Q: What is the target?

A: A TfoX/Sxy family protein from Actinomycetes, possibly just one domain of it.

Q: Here is its sequence: MELLDRVRTLLPDAEEKRMFGGVSFMVEGAMAVAVGPDGLMVRVDRAERESLLDRPGVAEQRMGERVMGGWVRVDAGALAEDAVLREWVGRVVA

And the starting nanobody, numbered sequentially rather than by an antibody scheme: EVQLVESGGGLVQAGGSLRLSCVASGIAISEELAAWYRQPPGNERDWVATIIFDKTAYADSVKGRFTVSRDNAKNTLYLQMNSLEPEDTATYYCWDSDPRIWGQGTLVTVSS

A model of the two together, with the target as the first chain:
Amino acid sequence: MELLDRVRTLLPDAEEKRMFGGVSFMVEGAMAVAVGPDGLMVRVDRAERESLLDRPGVAEQRMGERVMGGWVRVDAGALAEDAVLREWVGRVVA
Amino acid sequence: EVQLVESGGGLVQAGGSLRLSCVASGIAISEELAAWYRQPPGNERDWVATIIFDKTAYADSVKGRFTVSRDNAKNTLYLQMNSLEPEDTATYYCWDSDPRIWGQGTLVTVSS
């Protein structure tokens, strides 16, 4: 099952909006995760960001050369297990 | 106190234009992600436009008519709205991704 469909299963009530070449999922009316061709862009607490970047397959979310400090990028390969994807998506629902 | 204050709403005839402003106080508007949303009367809040640094994206219903921009020196987010239609009637909210706050809203009414 493609990553987009897997996220849809986890956020069945979230509105989807296409932006920046990917699909953004709106939680509480605002963008919370976005699915792109190579993985997931996830809204995170800035205070947690440094520790999350230590996880395998997690990197800074960038727009051009600038880093988005309230977000991380999680490579699709790191999301292969459903439990891992559920953890990442669950962070934006809390 | 950290807050976002929208202004520039009002009554305008179809085909007209308005420019909305969102001024942040107590924080700098995020250079990262800021956005405009709108809530039509009796409906849920819906996405209008997003700006991330210098890149923009728009809902299909406003593409080509609305332009989002940011002036960091004035700590202000803008929404230029052209060719307004009655369906654009809504309370418009700005949103900042950090610290994830909403403004109070400014009402735009487009009469036919």

Where is the site?

A: It spans target strands and loops, including F20, M31, R43, M63, R66, M68 and W71, plus R46 on a helix. All structures and binding outcomes here are predictions, with no experiment behind them. Each trial is compared with the reference, the best design so far.

Q: Consider E32→D/L33→I/F53→L. Does it raise, lower or preserve binding?

A: It lowers predicted binding sharply. In CDR1, E32 pairs with target R46 and L33 lies against target M31, M68 and W71; CDR2's F53 covers the target's M63–M68 loop. The variant has no reliable pose, so the cause is unclear. The starting design stays the reference.

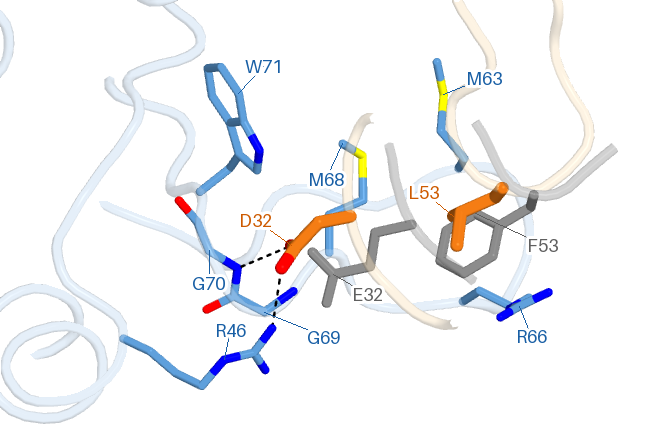
E32→D and F53→L near target R46, M63 and M68, with old side chains gray, new ones orange and target residues blue. In every panel, a dashed line is a polar contact in that particular model; some don't hold up in repeat predictions, and the text doesn't count them.

Q: What does I27→L/S97→E/P99→D do to affinity?

A: It raises predicted affinity, and becomes the reference. In CDR3, S97 only grazes target W71, whereas the longer E97 rests against it and hydrogen-bonds to it. That reach may explain the gain, though no substitution is isolated. Binder positions 27 and 99 make no lasting contact before or after.

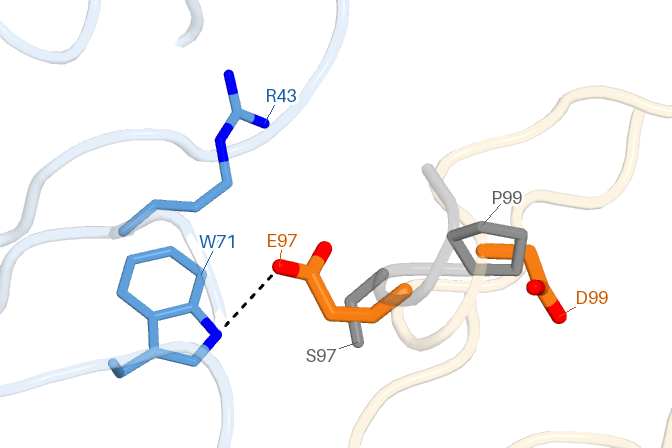
S97→E and P99→D with target R43 and W71.

Q: If we swap in T50→I/I52→D, does the binder hold on differently?

A: Yes, it is predicted to lose much of its hold, with no dependable pose, and we keep the reference. Both original CDR2 residues touch target F20, and I52 also meets target M63 and M68. Burying aspartate's charge among those greasy side chains is probably costly.

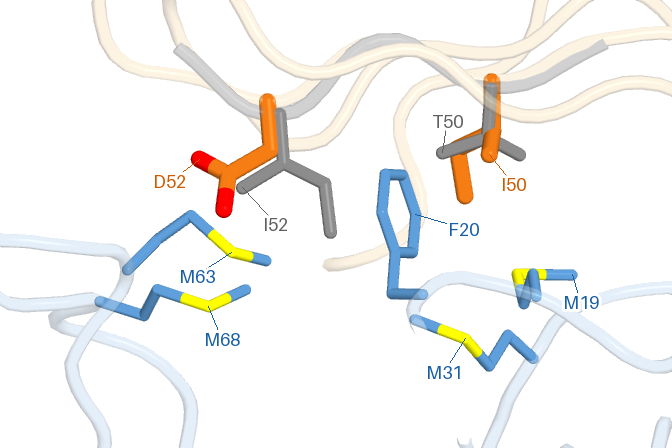
T50→I/I52→D laid onto the earlier pose, near target F20, M63 and M68.

Q: Rate E32→D/I52→V/R100→L as a modification.

A: Harmful, by prediction, so it is dropped. V52 keeps isoleucine's partners. D32 trades contacts with target M68 and G69 for a salt bridge to target R46. L100 still touches target R43 but cannot make arginine's hydrogen bonds to the target backbone at V44 and G70. Either loss could matter.

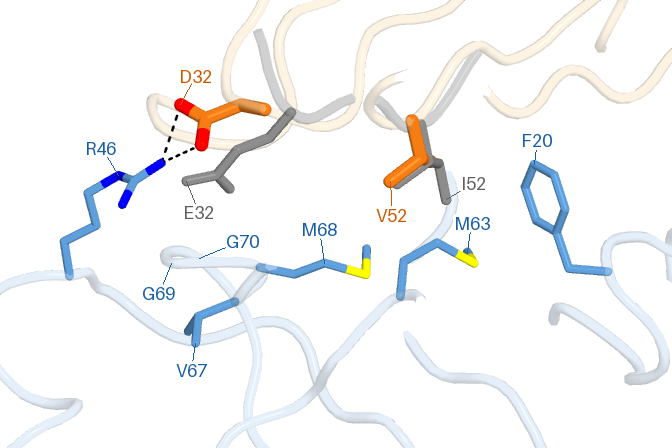
E32→D and I52→V with target F20, R46, M63 and M68.

Q: Consider F53→Y/T56→G/E97→V. Which way does binding move?

A: Down, in the prediction; the reference stands. Y53 gains a hydrogen bond to the target's V67 backbone but leaves M68. Binder position 56 skims target F20 either way. Nonpolar V97 gives up glutamate's hydrogen bond and packing with target W71, a plausible part of the cost.

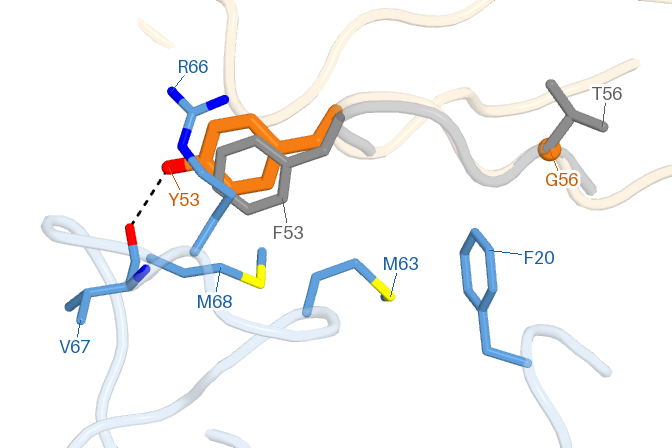
F53→Y and T56→G with target F20, V67 and M68.

Q: What does E31→D/E32→H do to affinity?

A: It reduces predicted affinity and is not kept. Binder position 31 switches its salt bridge from target R66 to R46. H32 only brushes target R46, losing glutamate's contacts with M68 and G69. CDR3 also loses hydrogen bonds to target W71 and G70, so the disturbance seems to spread.

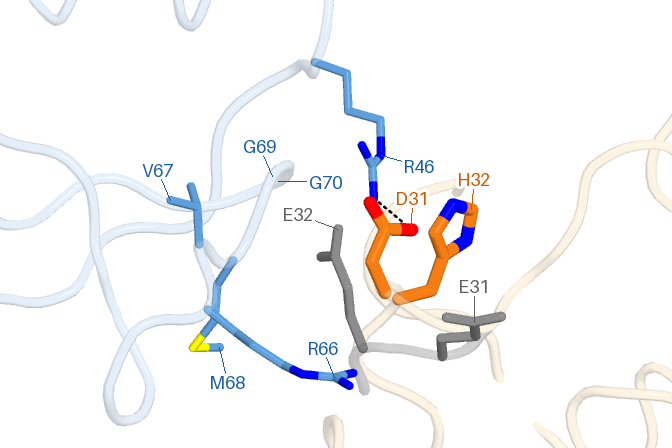
E31→D/E32→H with target R46, R66, M68 and G69.

Q: With F53→I/E97→Q/D98→L, does the binder hold on differently?

A: Yes, its predicted hold is far weaker, with no trustworthy pose, so the reference remains. The variant removes the ring covering the target's M63–M68 loop, neutralizes the residue bonded to target W71, and removes D98's salt bridge to target R46. Losing acids beside arginines is a likely contributor.

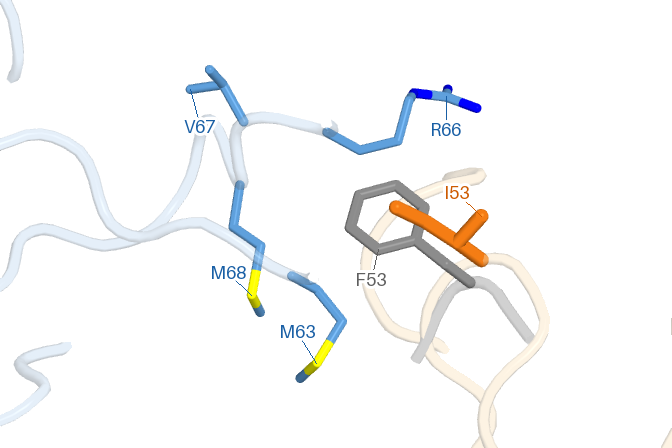
F53→I with target M63, R66, V67 and M68.

Q: Rate L33→M/I52→M/F53→L.

A: Beneficial, as modelled, and it becomes the reference. L33 makes only glancing contacts by this stage, while M33 nestles against target F20, M31, M63 and M68. Flexible methionine may fit this hydrophobic patch better. M52 keeps target F20 and M63, and L53 keeps just M63. The pose shifts, pairing binder E32 with target R66. F53→L also appears in the first trial, so it does not decide the outcome alone.

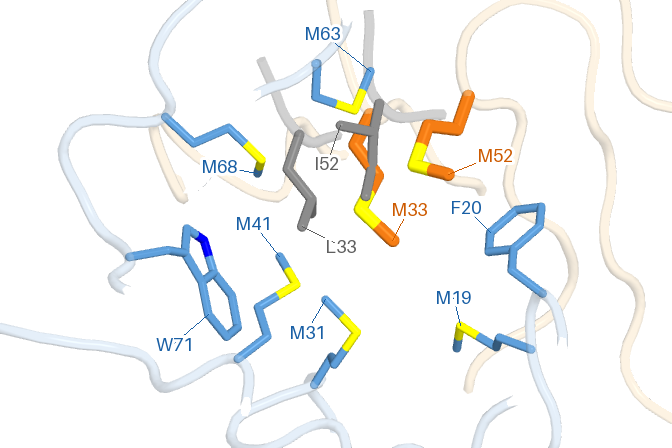
L33→M and I52→M with target F20, M31, M63 and M68.

Q: Consider E31→S/E32→I/M33→Q. Is binding raised, lowered or preserved?

A: Greatly lowered, the prediction says, with no reliable pose; the reference is unchanged. E31 barely reaches target R66, while E32 forms a salt bridge with it. Both charges go, and glutamine brings a polar amide to M33's hydrophobic seat, which may be the larger problem.

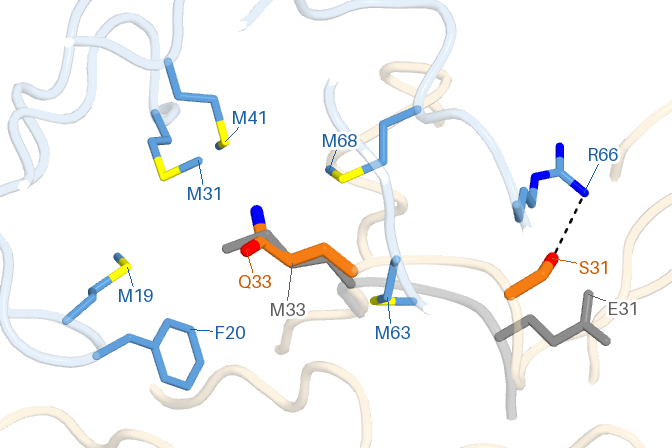
E31→S and M33→Q with target F20, M31, R66 and M68.

Q: What does E32→M/R100→S do to affinity?

A: It raises predicted affinity and is carried forward. M32 gives up the salt bridge to target R66 and only skims it and M63, but binder D96 now pairs with R66, and L27 leans on it. R100 sits near the like-charged target R43; S100 hydrogen-bonds to it instead. Relieving repulsion may help, but the earlier L100 variant also removes the charge and fares worse, so a small polar group or the accompanying substitutions may matter.

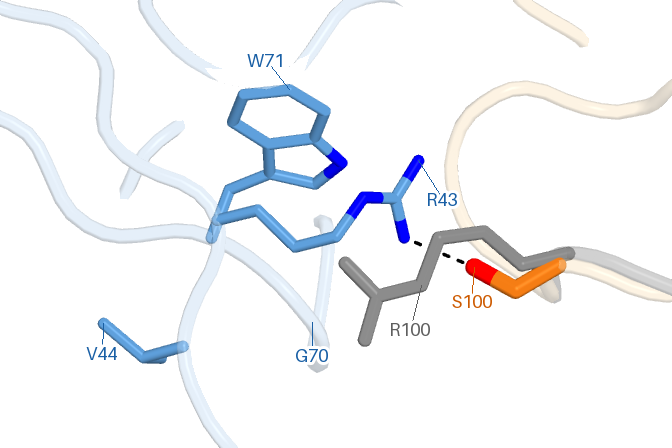
R100→S with target R43, V44, G70 and W71.

Q: If we swap in L27→I/M52→I/S100→N, does the hold change?

A: Yes, much of the predicted hold goes, and we discard the variant. The reference residues meet target R66, the F20/M63 pair and R43, respectively. No dependable pose emerges, and both isoleucines occur in earlier references, so the contacts don't explain this result.

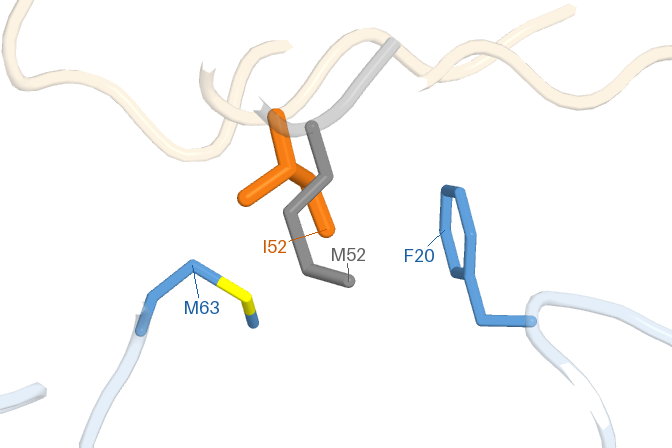
M52→I with target F20 and M63.

Q: Rate L53→I/K55→H/D98→G.

A: Very harmful, by prediction, and not retained. In the reference, D98 forms salt bridges with target R46 and R66 and hydrogen-bonds to the target's G69 and G70 backbone. G98 keeps only backbone bonds to those glycines, probably the main loss. In CDR2, I53 keeps target M63 but loses G64, and H55 has less contact with target F20 than lysine does.

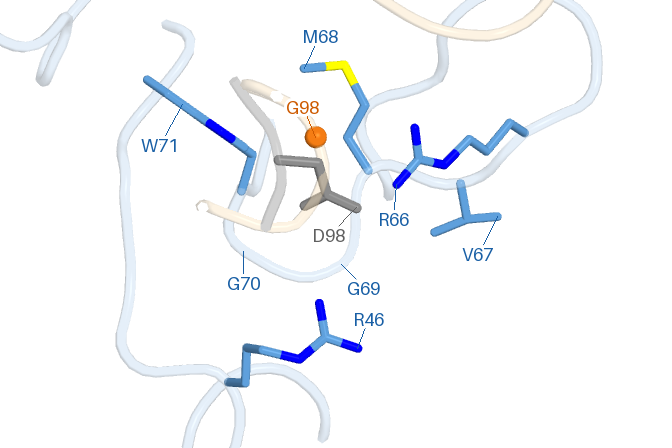
D98→G with target R46, R66, G69 and G70.

Q: Consider M33→E/D96→S/D99→E. What happens to binding?

A: Predicted binding falls steeply, leaving no credible pose; the reference stays. Glutamate puts a charge where M33 meets target F20, M31 and M68, and serine cannot replace D96's salt bridge to target R66. Either could hurt. Position 99, now paired with target R46, keeps its charge but lengthens.

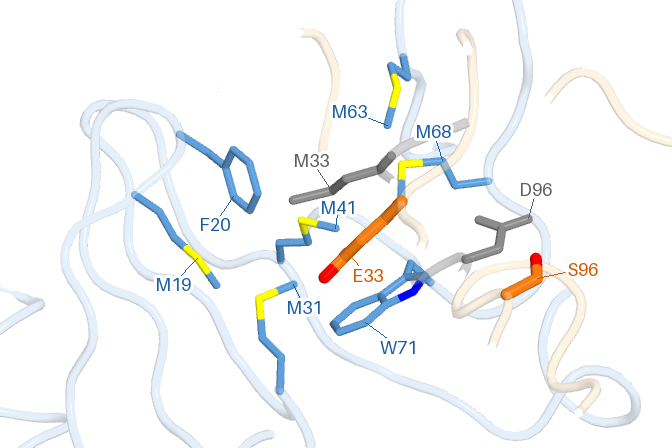
M33→E and D96→S with target F20, M31 and M68.

Q: What does T56→D/W95→Y/D98→R do to affinity?

A: It reduces predicted affinity greatly and is set aside. Binder position 56 still skims target F20, and Y95 hydrogen-bonds to target R43, which tryptophan hardly touches. R98, however, loses both salt bridges and places a positive charge near target R66, a likely source of repulsion.

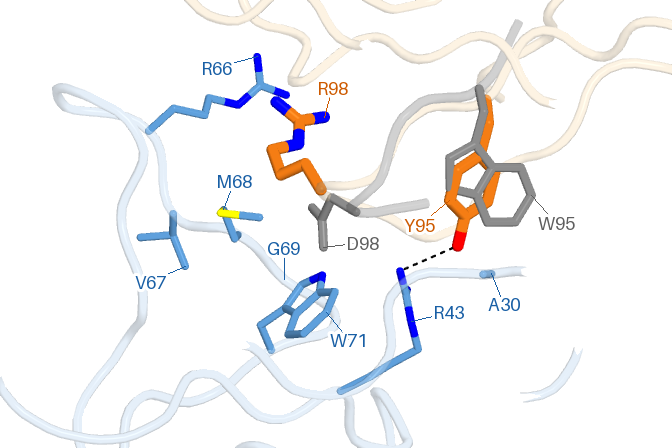
W95→Y and D98→R with target A30, R43, R66 and M68.

Q: With L27→F/K55→L/A57→V, does the binder hold on differently?

A: Yes, far more weakly in the prediction, so the reference stands. L27 rests on target R66, K55 on F20, and A57 on M19 and F20. Bulkier residues at 27 and 57 might crowd the interface, but without a reliable pose that is conjecture.

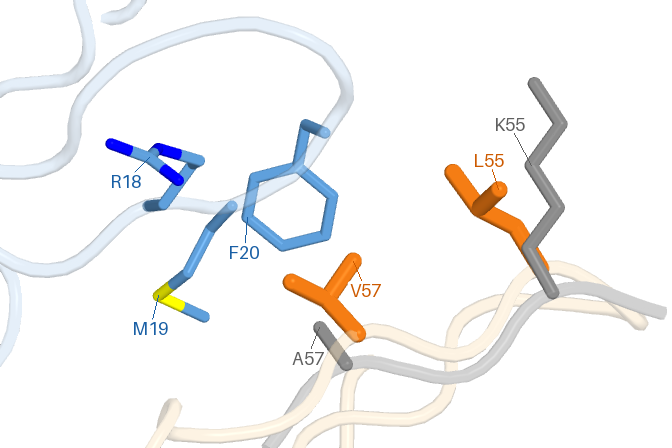
K55→L and A57→V with target R18, M19 and F20.

Q: Rate T56→D/W95→Y/E97→D.

A: Harmful, as computed, and not adopted. D56 still grazes target F20, and Y95 settles against target A30. The shorter D97 keeps its backbone hydrogen bonds but loses glutamate's salt bridge to target R43 and contact with M31; binder D96 also loses target R66. The earlier variant sharing T56→D/W95→Y fares much worse, suggesting that D98→R costs more than E97→D.

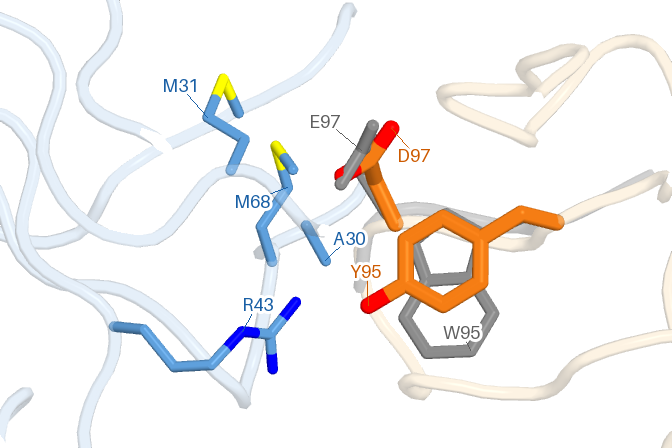
W95→Y and E97→D with target A30, M31 and R43.

Q: Which design is best overall?

A: The one carrying I27→L/E32→M/L33→M/I52→M/F53→L/S97→E/P99→D/R100→S. Its interface is confidently modelled, and its predicted binding is far better than the starting design's.

Its sequence is: EVQLVESGGGLVQAGGSLRLSCVASGLAISEMMAAWYRQPPGNERDWVATIMLDKTAYADSVKGRFTVSRDNAKNTLYLQMNSLEPEDTATYYCWDEDDSIWGQGTLVTVSS

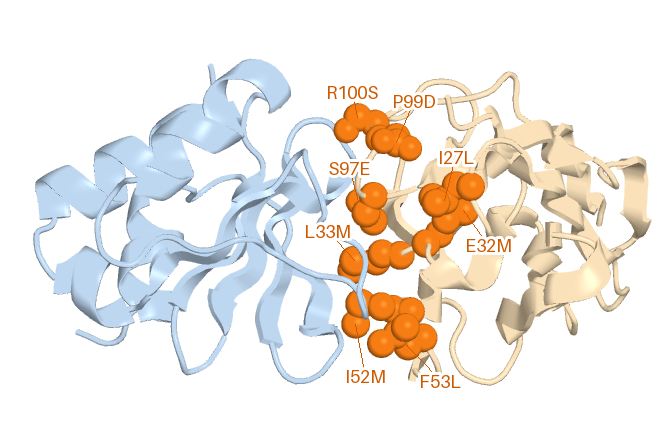
The final complex, target pale blue and binder pale orange, with side chains that differ from the start as orange spheres.

Q: What does this target want from a binder?

A: The predictions favor hydrophobic packing alongside an acidic CDR3, though grouped substitutions leave individual contributions uncertain. Binder M33, M52 and L53 cover the patch formed by target F20, M31, M63 and M68, with T50, K55 and small A57 around F20. Framework Y37 and W47 add aromatic packing against the target near A30 and M19.

For the target's arginines, the predictions favor D96 facing R66, the longer E97 reaching R43, D98 bridging R46 and R66, and D99 meeting R46, with small, polar S100 beside R43. They disfavor charged or polar residues at binder positions 33 and 52, shortening or neutralizing E97, and especially removing or reversing the charge of D98.